# Refining a minibinder against a molybdopterin synthase sulfur carrier subunit

The binder covers a largely hydrophobic patch on the target's strands, along with surrounding loops that carry several positively charged side chains. The target is the molybdopterin synthase sulfur carrier subunit from Desulfitibacter, or possibly one domain of it, and the binder is a 90-residue miniprotein.

Target sequence: MSKARIKIKFFAVTAIEVGAKEKILTVSKDLNEALKEIEKIINWPLKSNLEKNRICLMLNGRAVKMPIEKRALVDGDVMALIPIMGGG

Starting binder sequence: DDDSYEITIRDLGKSYSVLLRDLDDGREYNFLVKSVDVKIKKDEVELTVTFSGEDGDDDSYTFKFDTDEDDDDDVEVKSKGNTLTIKILN

Folding the sequences together gives this model.
Amino acid sequence: MSKARIKIKFFAVTAIEVGAKEKILTVSKDLNEALKEIEKIINWPLKSNLEKNRICLMLNGRAVKMPIEKRALVDGDVMALIPIMGGG
Amino acid sequence: DDDSYEITIRDLGKSYSVLLRDLDDGREYNFLVKSVDVKIKKDEVELTVTFSGEDGDDDSYTFKFDTDEDDDDDVEVKSKGNTLTIKILN
Repeated sequence: MSKARIKIKFFAVTAIEVGAKEKILTVSKDLNEALKEIEKIINWPLKSNLEKNRICLMLNGRAVKMPIEKRALVDGDVMALIPIMGGG
Repeated sequence: DDDSYEITIRDLGKSYSVLLRDLDDGREYNFLVKSVDVKIKKDEVELTVTFSGEDGDDDSYTFKFDTDEDDDDDVEVKSKGNTLTIKILN
């Protein structure tokens, strides 16, 4: 199984709910599989919040669009979960 | 791979509202932040936001928006009242 060592950062209320500002994880290089693994590790409803547009998933400073298409992670990639505020 | 974006920054007094609008698919991301900094570079726009932390432990994140350095007017900047708008057209 191909894995990548990545950093994932959590901002604002997301950091409080996860209980961390960042984690360094070794996860699948397939982004979809990695997100499943991350959700289990952080025990936080990552997929649901992405689907409901409650958080923005960033990869190396750029937004990852939904639905998540096939994408490979590499060692040193930086992900971020940033809560989306507002909206009616 | 150059997406078009509109960045709207509103000064709310004690904080800022930052709205990122993807002009290709209409998707919007609205953030409430303590501070914001914009750098317009030759081939990208960098938007750095700072989130308030407990006990002054603030944390910052930098958004990157690719621009075409060979297109003179692909970045438009407007300021009106408490609002700064940056439009990136690719």

On the target, Phe11, Cys56, Met58, Ala80 and Ile82 form the patch, Ile84 and Met85 extend it into a loop, and Lys21, Arg62 and Lys65 supply the charges. The binder meets this surface mainly with its third, fourth and fifth strands.

All structures here are computed, and whether a substitution helps, harms or preserves binding is judged by calculation, not measurement. Each trial alters the best design so far, called the reference, and is compared with it.

## Trial 1: F51T

Owing to F51T, the complex is predicted to weaken. Phe51, on the binder's fourth strand, rests against target Phe11 and Ile82. With threonine there, the binder cannot be placed reliably, so its new contacts are unknown. A small, partly polar side chain probably leaves too much of this hydrophobic surface uncovered. The starting design remains the reference.

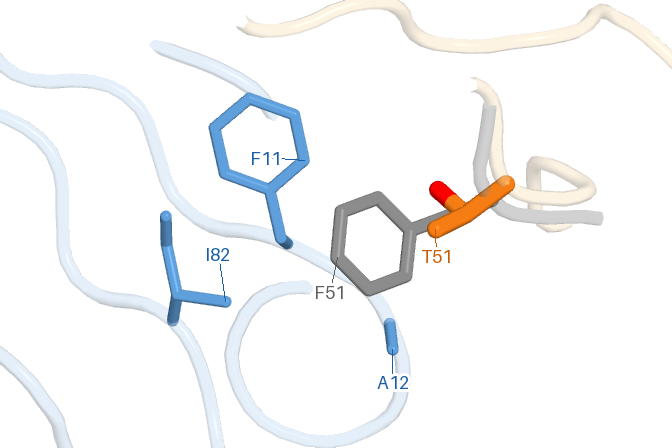
F51T is shown beside target Phe11, Ala12 and Ile82, with the old side chain in gray, the new one in orange and target residues in blue. Only one of the repeated predictions is pictured each time, with dashes for its possible hydrogen bonds; a bond that most other predictions lack is treated as absent in the text.

## Trial 2: Y5H

When Y5H is introduced, the modelled complex is about as tight as before. Tyr5, on the binder's first strand, only grazes target Ala63, and histidine makes no lasting contact with the target. There seems to be little to lose at this peripheral position, and the substitution is not kept.

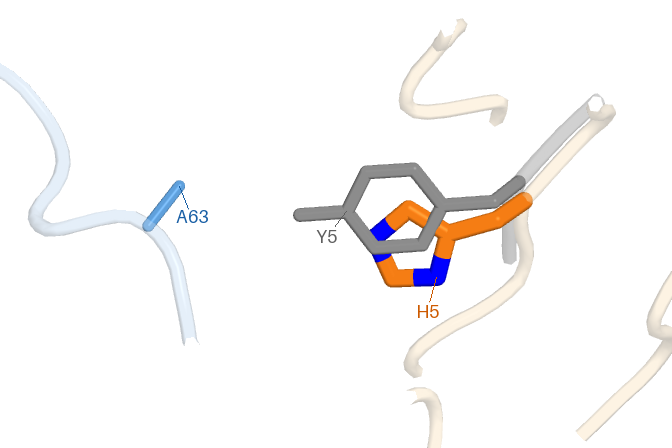
Y5H is shown with target Ala63.

## Trial 3: F51L

With F51L in place, predicted binding stays roughly level. Leucine lies against target Phe11 and Ile82, just as phenylalanine does. Set beside the threonine result, this suggests that the position needs hydrophobic bulk but can do without an aromatic ring. As there is no clear gain, the reference keeps Phe51.

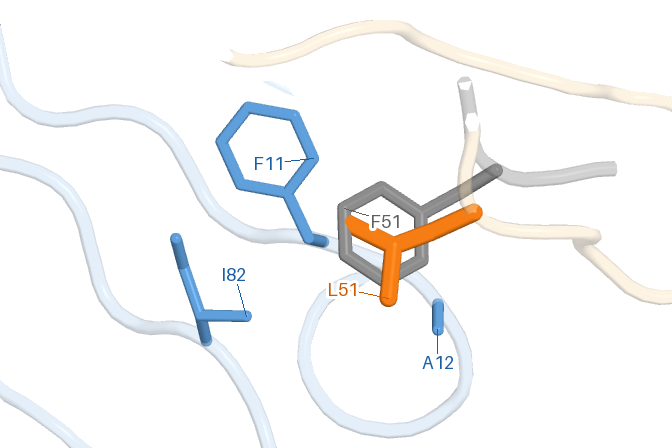
F51L is shown near target Phe11, Ala12 and Ile82.

## Trial 4: Y61H

Against the target, the Y61H variant is predicted to perform worse than the reference. Tyr61, on the binder's fifth strand, contacts target Phe11, Met58, Gly61, Ala80 and Ile82, and hydrogen-bonds to the backbone of that glycine. The variant has no dependable bound arrangement. Histidine is smaller and more polar, and probably cannot both fill the site and reach the backbone. Tyr61 stays.

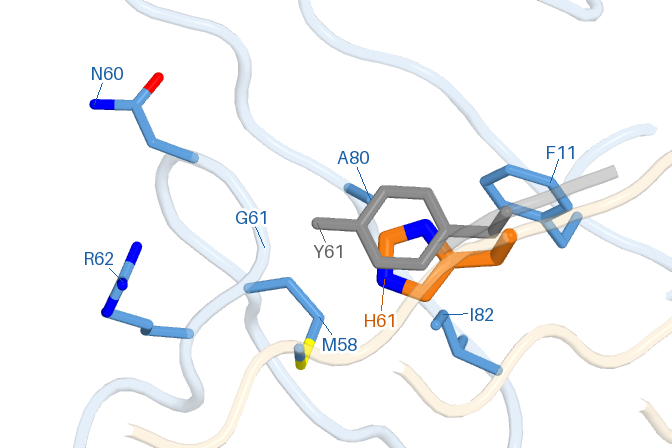
Y61H is shown among target Phe11, Met58, Gly61, Ala80 and Ile82.

## Trial 5: F31E

Introducing F31E is expected to lower binding sharply. Phe31, on the binder's third strand, nestles against target Cys56, Ile82, Pro83 and Ile84. How the glutamate variant would sit on the target is uncertain. The likely problem is that it gives up the ring's packing and brings a charge into nonpolar surroundings, where shedding water is costly. The reference is unchanged.

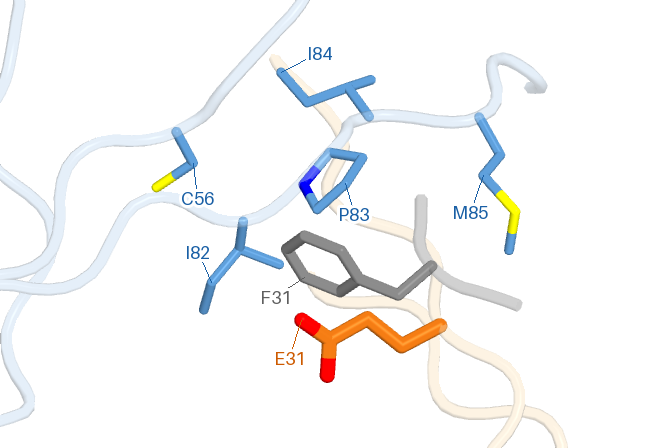
F31E is shown with target Cys56, Ile82, Pro83, Ile84 and Met85.

## Trial 6: Y29F

After Y29F, the modelled complex holds together about as well as before. Tyr29, on the binder's third strand, leans on target Cys56 and Ile84. Phenylalanine keeps these contacts and adds target Ala63, while binder Arg27 gains a hydrogen bond to the backbone of target Val64. The tyrosine hydroxyl appears dispensable, but the added contacts bring no clear benefit, so Y29F is not adopted.

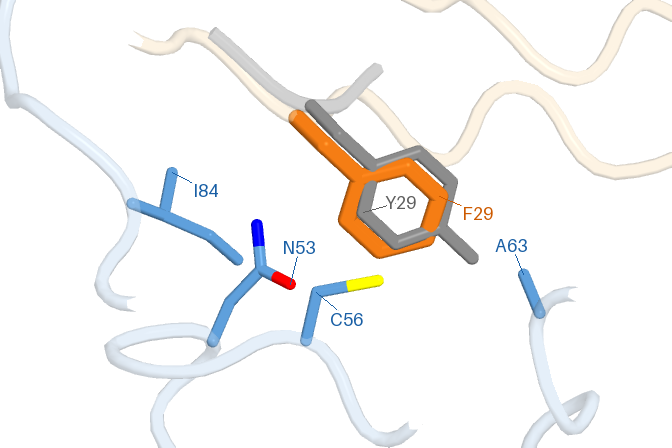
Y29F is shown beside target Asn53, Cys56, Ala63 and Ile84.

## Trial 7: Y29L

When Y29L is introduced, the complex is predicted to be weaker. Whereas binder Tyr29 sits against target Cys56 and Ile84, the leucine variant yields no trustworthy placement. Since phenylalanine is tolerated, the missing hydroxyl is an unlikely cause. Leucine's shorter, branched shape may fit this spot poorly, even though it serves at binder position 51. The substitution is dropped.

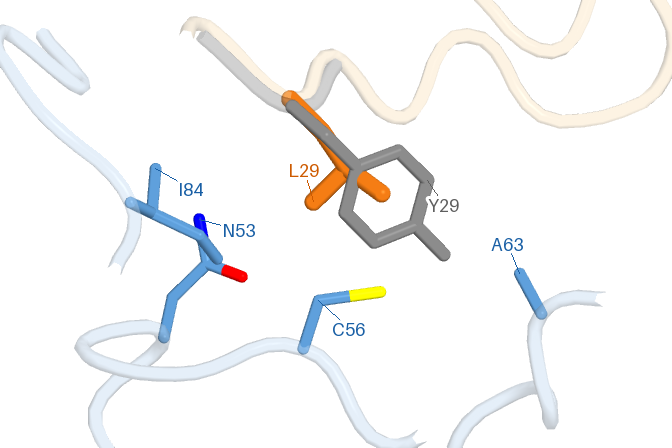
Y29L is shown beside target Asn53, Cys56, Ala63 and Ile84.

## Trial 8: D59L

With D59L in place, computed binding falls steeply. Asp59, on the binder's fifth strand, touches target Phe11, which might make a hydrophobic replacement look attractive. Yet the variant finds no convincing position on the target. Target Lys21 is nearby, so the aspartate's negative charge may matter more than its packing suggests. Asp59 is retained.

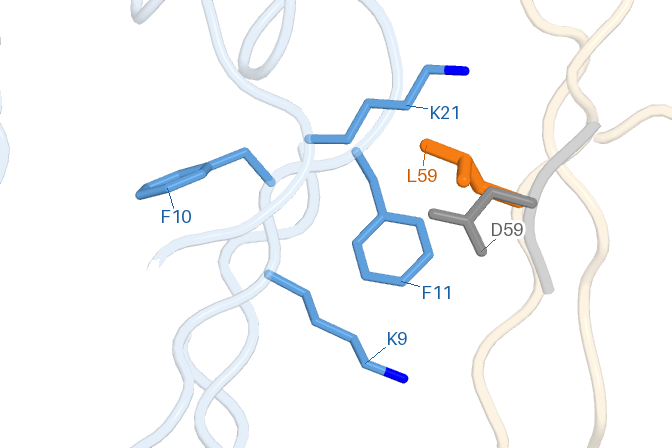
D59L is shown with target Lys9, Phe10, Phe11 and Lys21.

## Trial 9: Y61R

The Y61R variant fares far worse than the reference in the predictions. Binder Tyr61 covers the patch around target Phe11, Met58 and Ile82 and bonds to the backbone of target Gly61, whereas arginine's contacts cannot be assigned with confidence. Arginine has length, but its charge is probably unwelcome here. Together with Y61H, this points to a need for a large, mostly nonpolar side chain, and tyrosine stays.

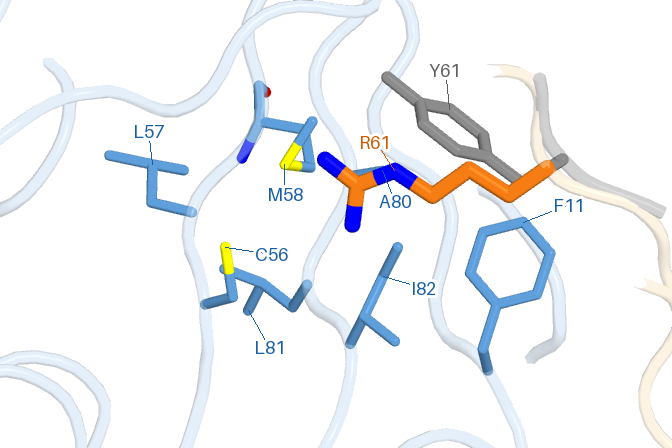
The Y61R variant is laid onto the earlier design's pose, with target residues including Phe11, Met58, Ala80 and Ile82.

## Trial 10: T62I

Introducing T62I is predicted to raise binding. Thr62, on the binder's fifth strand, only brushes target Gly61, and isoleucine does the same, so the contacts do not explain the gain. Isoleucine suits strands well and might steady the segment that carries binder Tyr61. T62I is carried forward into the new reference.

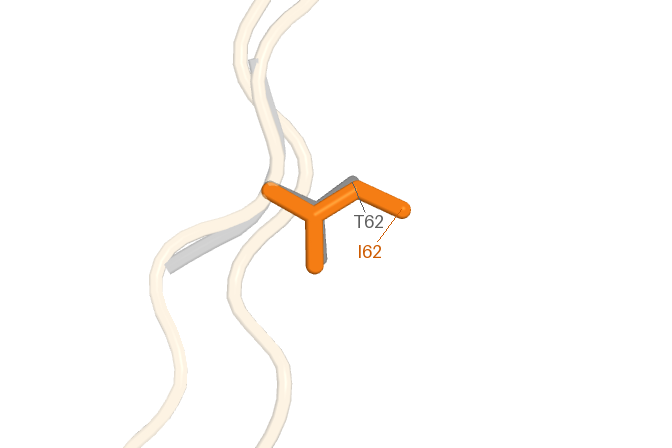
T62I is shown with no target residue close enough to be drawn.

## Trial 11: D57N

Owing to D57N, the modelled complex strengthens. Asp57, on the binder's fifth strand, forms a salt bridge and a backbone hydrogen bond with target Lys21. Asparagine hardly reaches that lysine, which now pairs with binder Asp59. Removing a charge from this very acidic stretch may ease repulsion within the binder and allow a more favorable pairing. D57N joins T62I in the reference.

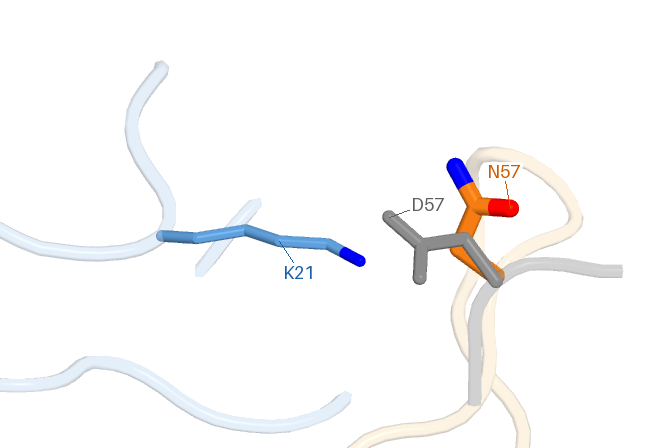
D57N is shown with target Lys21.

## Trial 12: D55F

When D55F is introduced, the predicted complex is much weaker. In the reference, Asp55 reaches from a binder loop to form a salt bridge with target Lys21. Phenylalanine loses that bridge and makes only glancing contact with target Ile16. The substitution apparently trades a useful charge pair for a ring with little to rest on, and it is discarded.

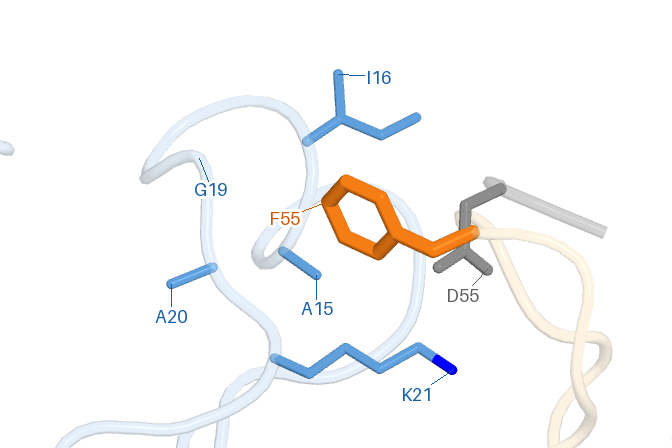
D55F is shown near target Ala15, Ile16, Gly19, Ala20 and Lys21.

## Trial 13: D59N

With D59N in place, predicted binding drops a long way. Binder Asp59 now lies against target Phe11 and Lys21 and forms a salt bridge with the lysine. Asparagine keeps only the Phe11 contact. Elsewhere, binder Lys64 loses its packing against target Gly61 and Arg62, while binder Tyr29 picks up target Ala63.

Asparagine is nearly the same size as aspartate, so this result and D59L both suggest that the negative charge matters. The same exchange that helps at binder position 57 is harmful here, and Asp59 stays.

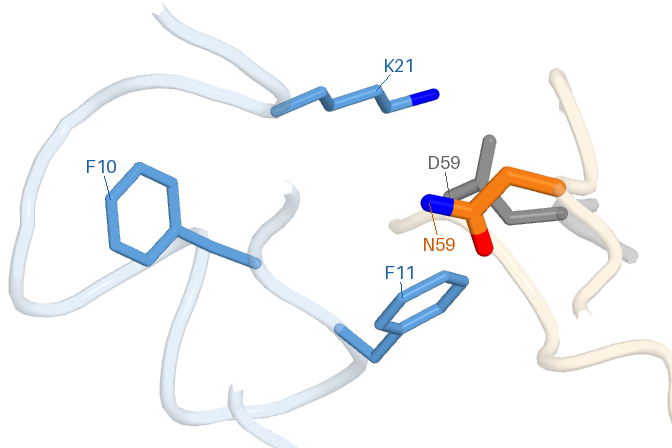
D59N is shown with target Phe10, Phe11 and Lys21.

## Trial 14: R27W

Against the target, the R27W variant is computed to do far worse than the reference. Arg27, on the binder's third strand, hydrogen-bonds to target Asn53 and lies along target Met66. Tryptophan contacts target Lys65 and Met66 but loses the hydrogen bond, and binder Asp25 gains a salt bridge to Lys65. These additions seem a poor exchange for arginine's polar contact, so Arg27 remains.

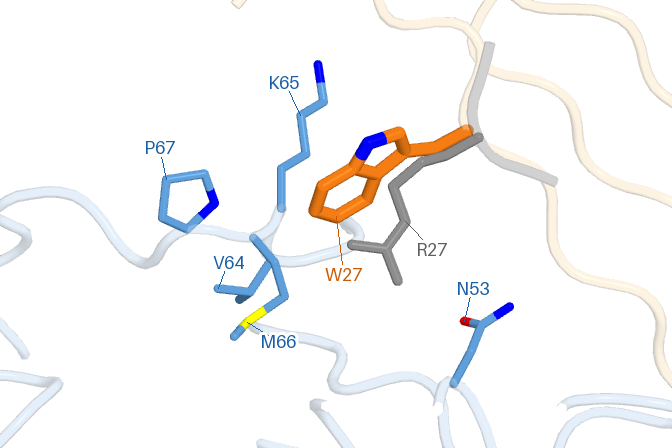
R27W is shown among target Asn53, Val64, Lys65, Met66 and Pro67.

## Trial 15: Y29M

Introducing Y29M is expected to improve binding. Methionine keeps the tyrosine's contacts with target Cys56 and Ile84, and binder Arg27 gains a hydrogen bond to the backbone of target Val64. That bond also appears with Y29F, which brings no clear gain, so it is unlikely to be the whole explanation. A flexible, unbranched chain may fit this surface better than either a ring or leucine, although those variants were made in an earlier reference. Y29M is carried forward.

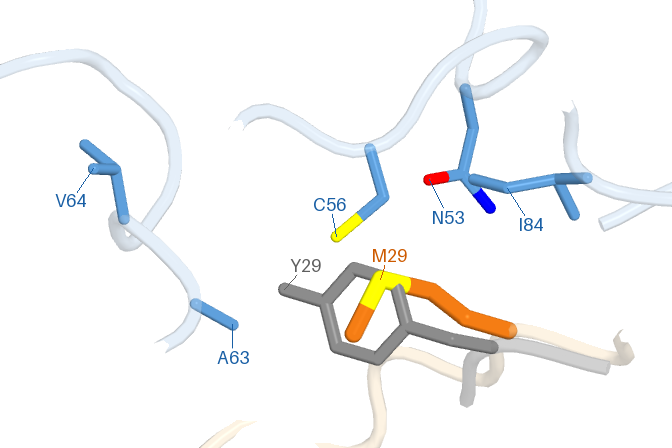
Y29M is shown with target Asn53, Cys56, Ala63, Val64 and Ile84.

## Trial 16: S52D

Following S52D, the predicted strength of the complex is much the same. Ser52, on the binder's fourth strand, just skims target Ala12, and aspartate has no persistent contact with the target. An extra negative charge seems to offer little without a partner in reach. The reference keeps Ser52.

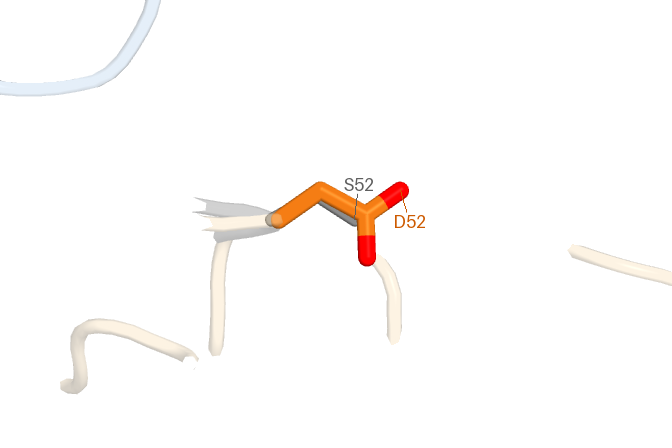
S52D is shown with no target residue near enough to be drawn.

## Trial 17: R27K

When R27K is introduced, the modelled complex is weaker. Binder Arg27 hydrogen-bonds to target Asn53 and the backbone of target Val64, and rests on target Met66. Lysine retains only a faint contact with Met66. The backbone hydrogen bond from binder Glu28 to target Asn53 also disappears, as does the contact between binder Phe31 and target Pro83.

Positive charge alone therefore seems insufficient. Arginine's branched tip can donate hydrogen bonds in an arrangement that neither lysine nor tryptophan reproduces, which would account for both results. Arg27 stays.

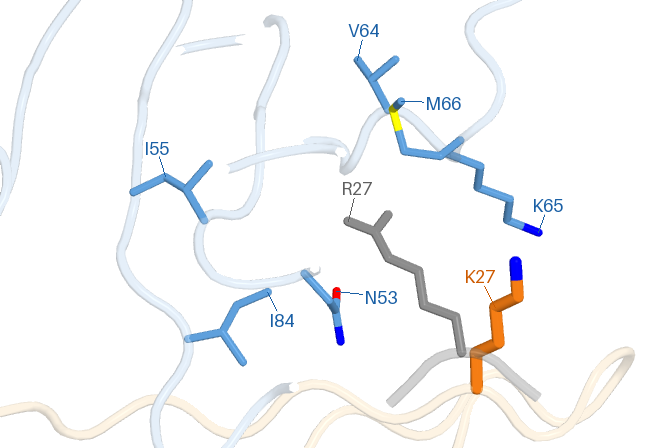
R27K is shown with target residues including Asn53, Val64, Lys65 and Met66.

## Trial 18: F63M

With F63M in place, predicted binding rises. Phe63, on the binder's fifth strand, contacts target Met58 and Ile82, while methionine contacts only Met58. The contacts alone do not account for the improvement, though a flexible side chain might settle more comfortably than a rigid ring. F63M enters the reference.

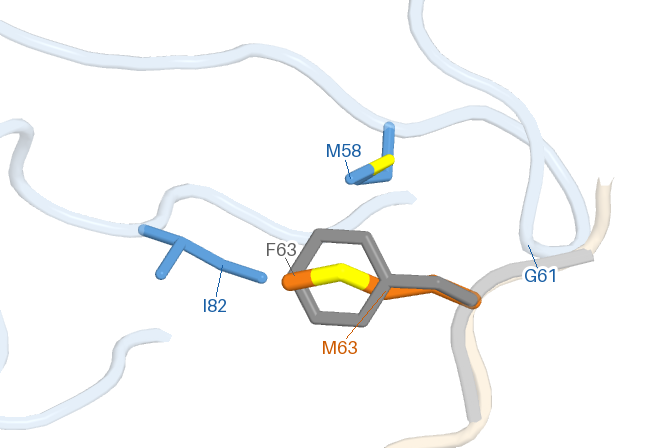
F63M is shown beside target Met58, Gly61 and Ile82.

## The final design

The best design combines T62I, D57N, Y29M and F63M. It is predicted to bind far better than the starting design, and its interface is modelled with confidence.

Final binder sequence: DDDSYEITIRDLGKSYSVLLRDLDDGREMNFLVKSVDVKIKKDEVELTVTFSGEDGNDDSYIMKFDTDEDDDDDVEVKSKGNTLTIKILN

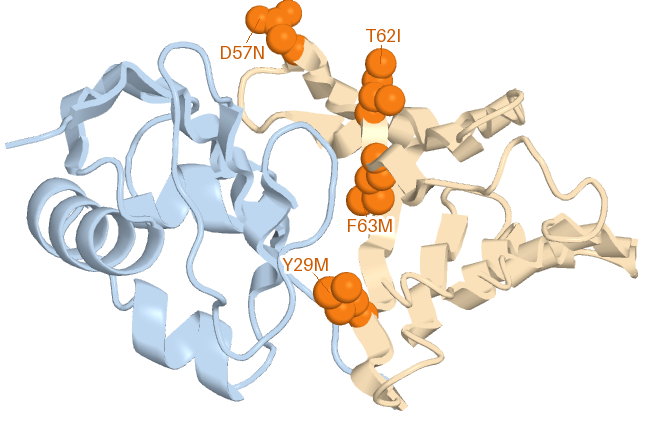
The whole final complex is shown with the target in pale blue, the binder in pale orange and the side chains that differ from the start as orange spheres.

## What this target wants from a binder

The predictions favor a hydrophobic center built from binder Phe31, Phe51 and Tyr61, gathered around target Ile82. Position 51 accepts phenylalanine or leucine, while tyrosine is the best residue tried at 61. Beside this center, methionine is favored at binder position 29, against target Cys56 and Ile84, and at position 63, against target Met58.

Around the edge, the predictions favor specific polar partners: binder Arg27 for target Asn53 and the Val64 backbone, and binder Asp55 and Asp59 for target Lys21, with neutral asparagine at binder position 57. The final model also has backbone hydrogen bonds from binder Asn30 to target Met85 and from binder Lys64 to target Gly61. Binder Asp22 and Asp24 pair with target Lys65, and binder Glu44 and Asp66 with target Arg62, though no trial tests these pairs or those backbone bonds. Isoleucine is preferred to threonine at binder position 62 despite scarcely meeting the target.

The changes to avoid, by these predictions, are small polar or charged residues in the hydrophobic center, leucine at binder position 29, loss of the acids at 55 and 59, and lysine or tryptophan in place of Arg27.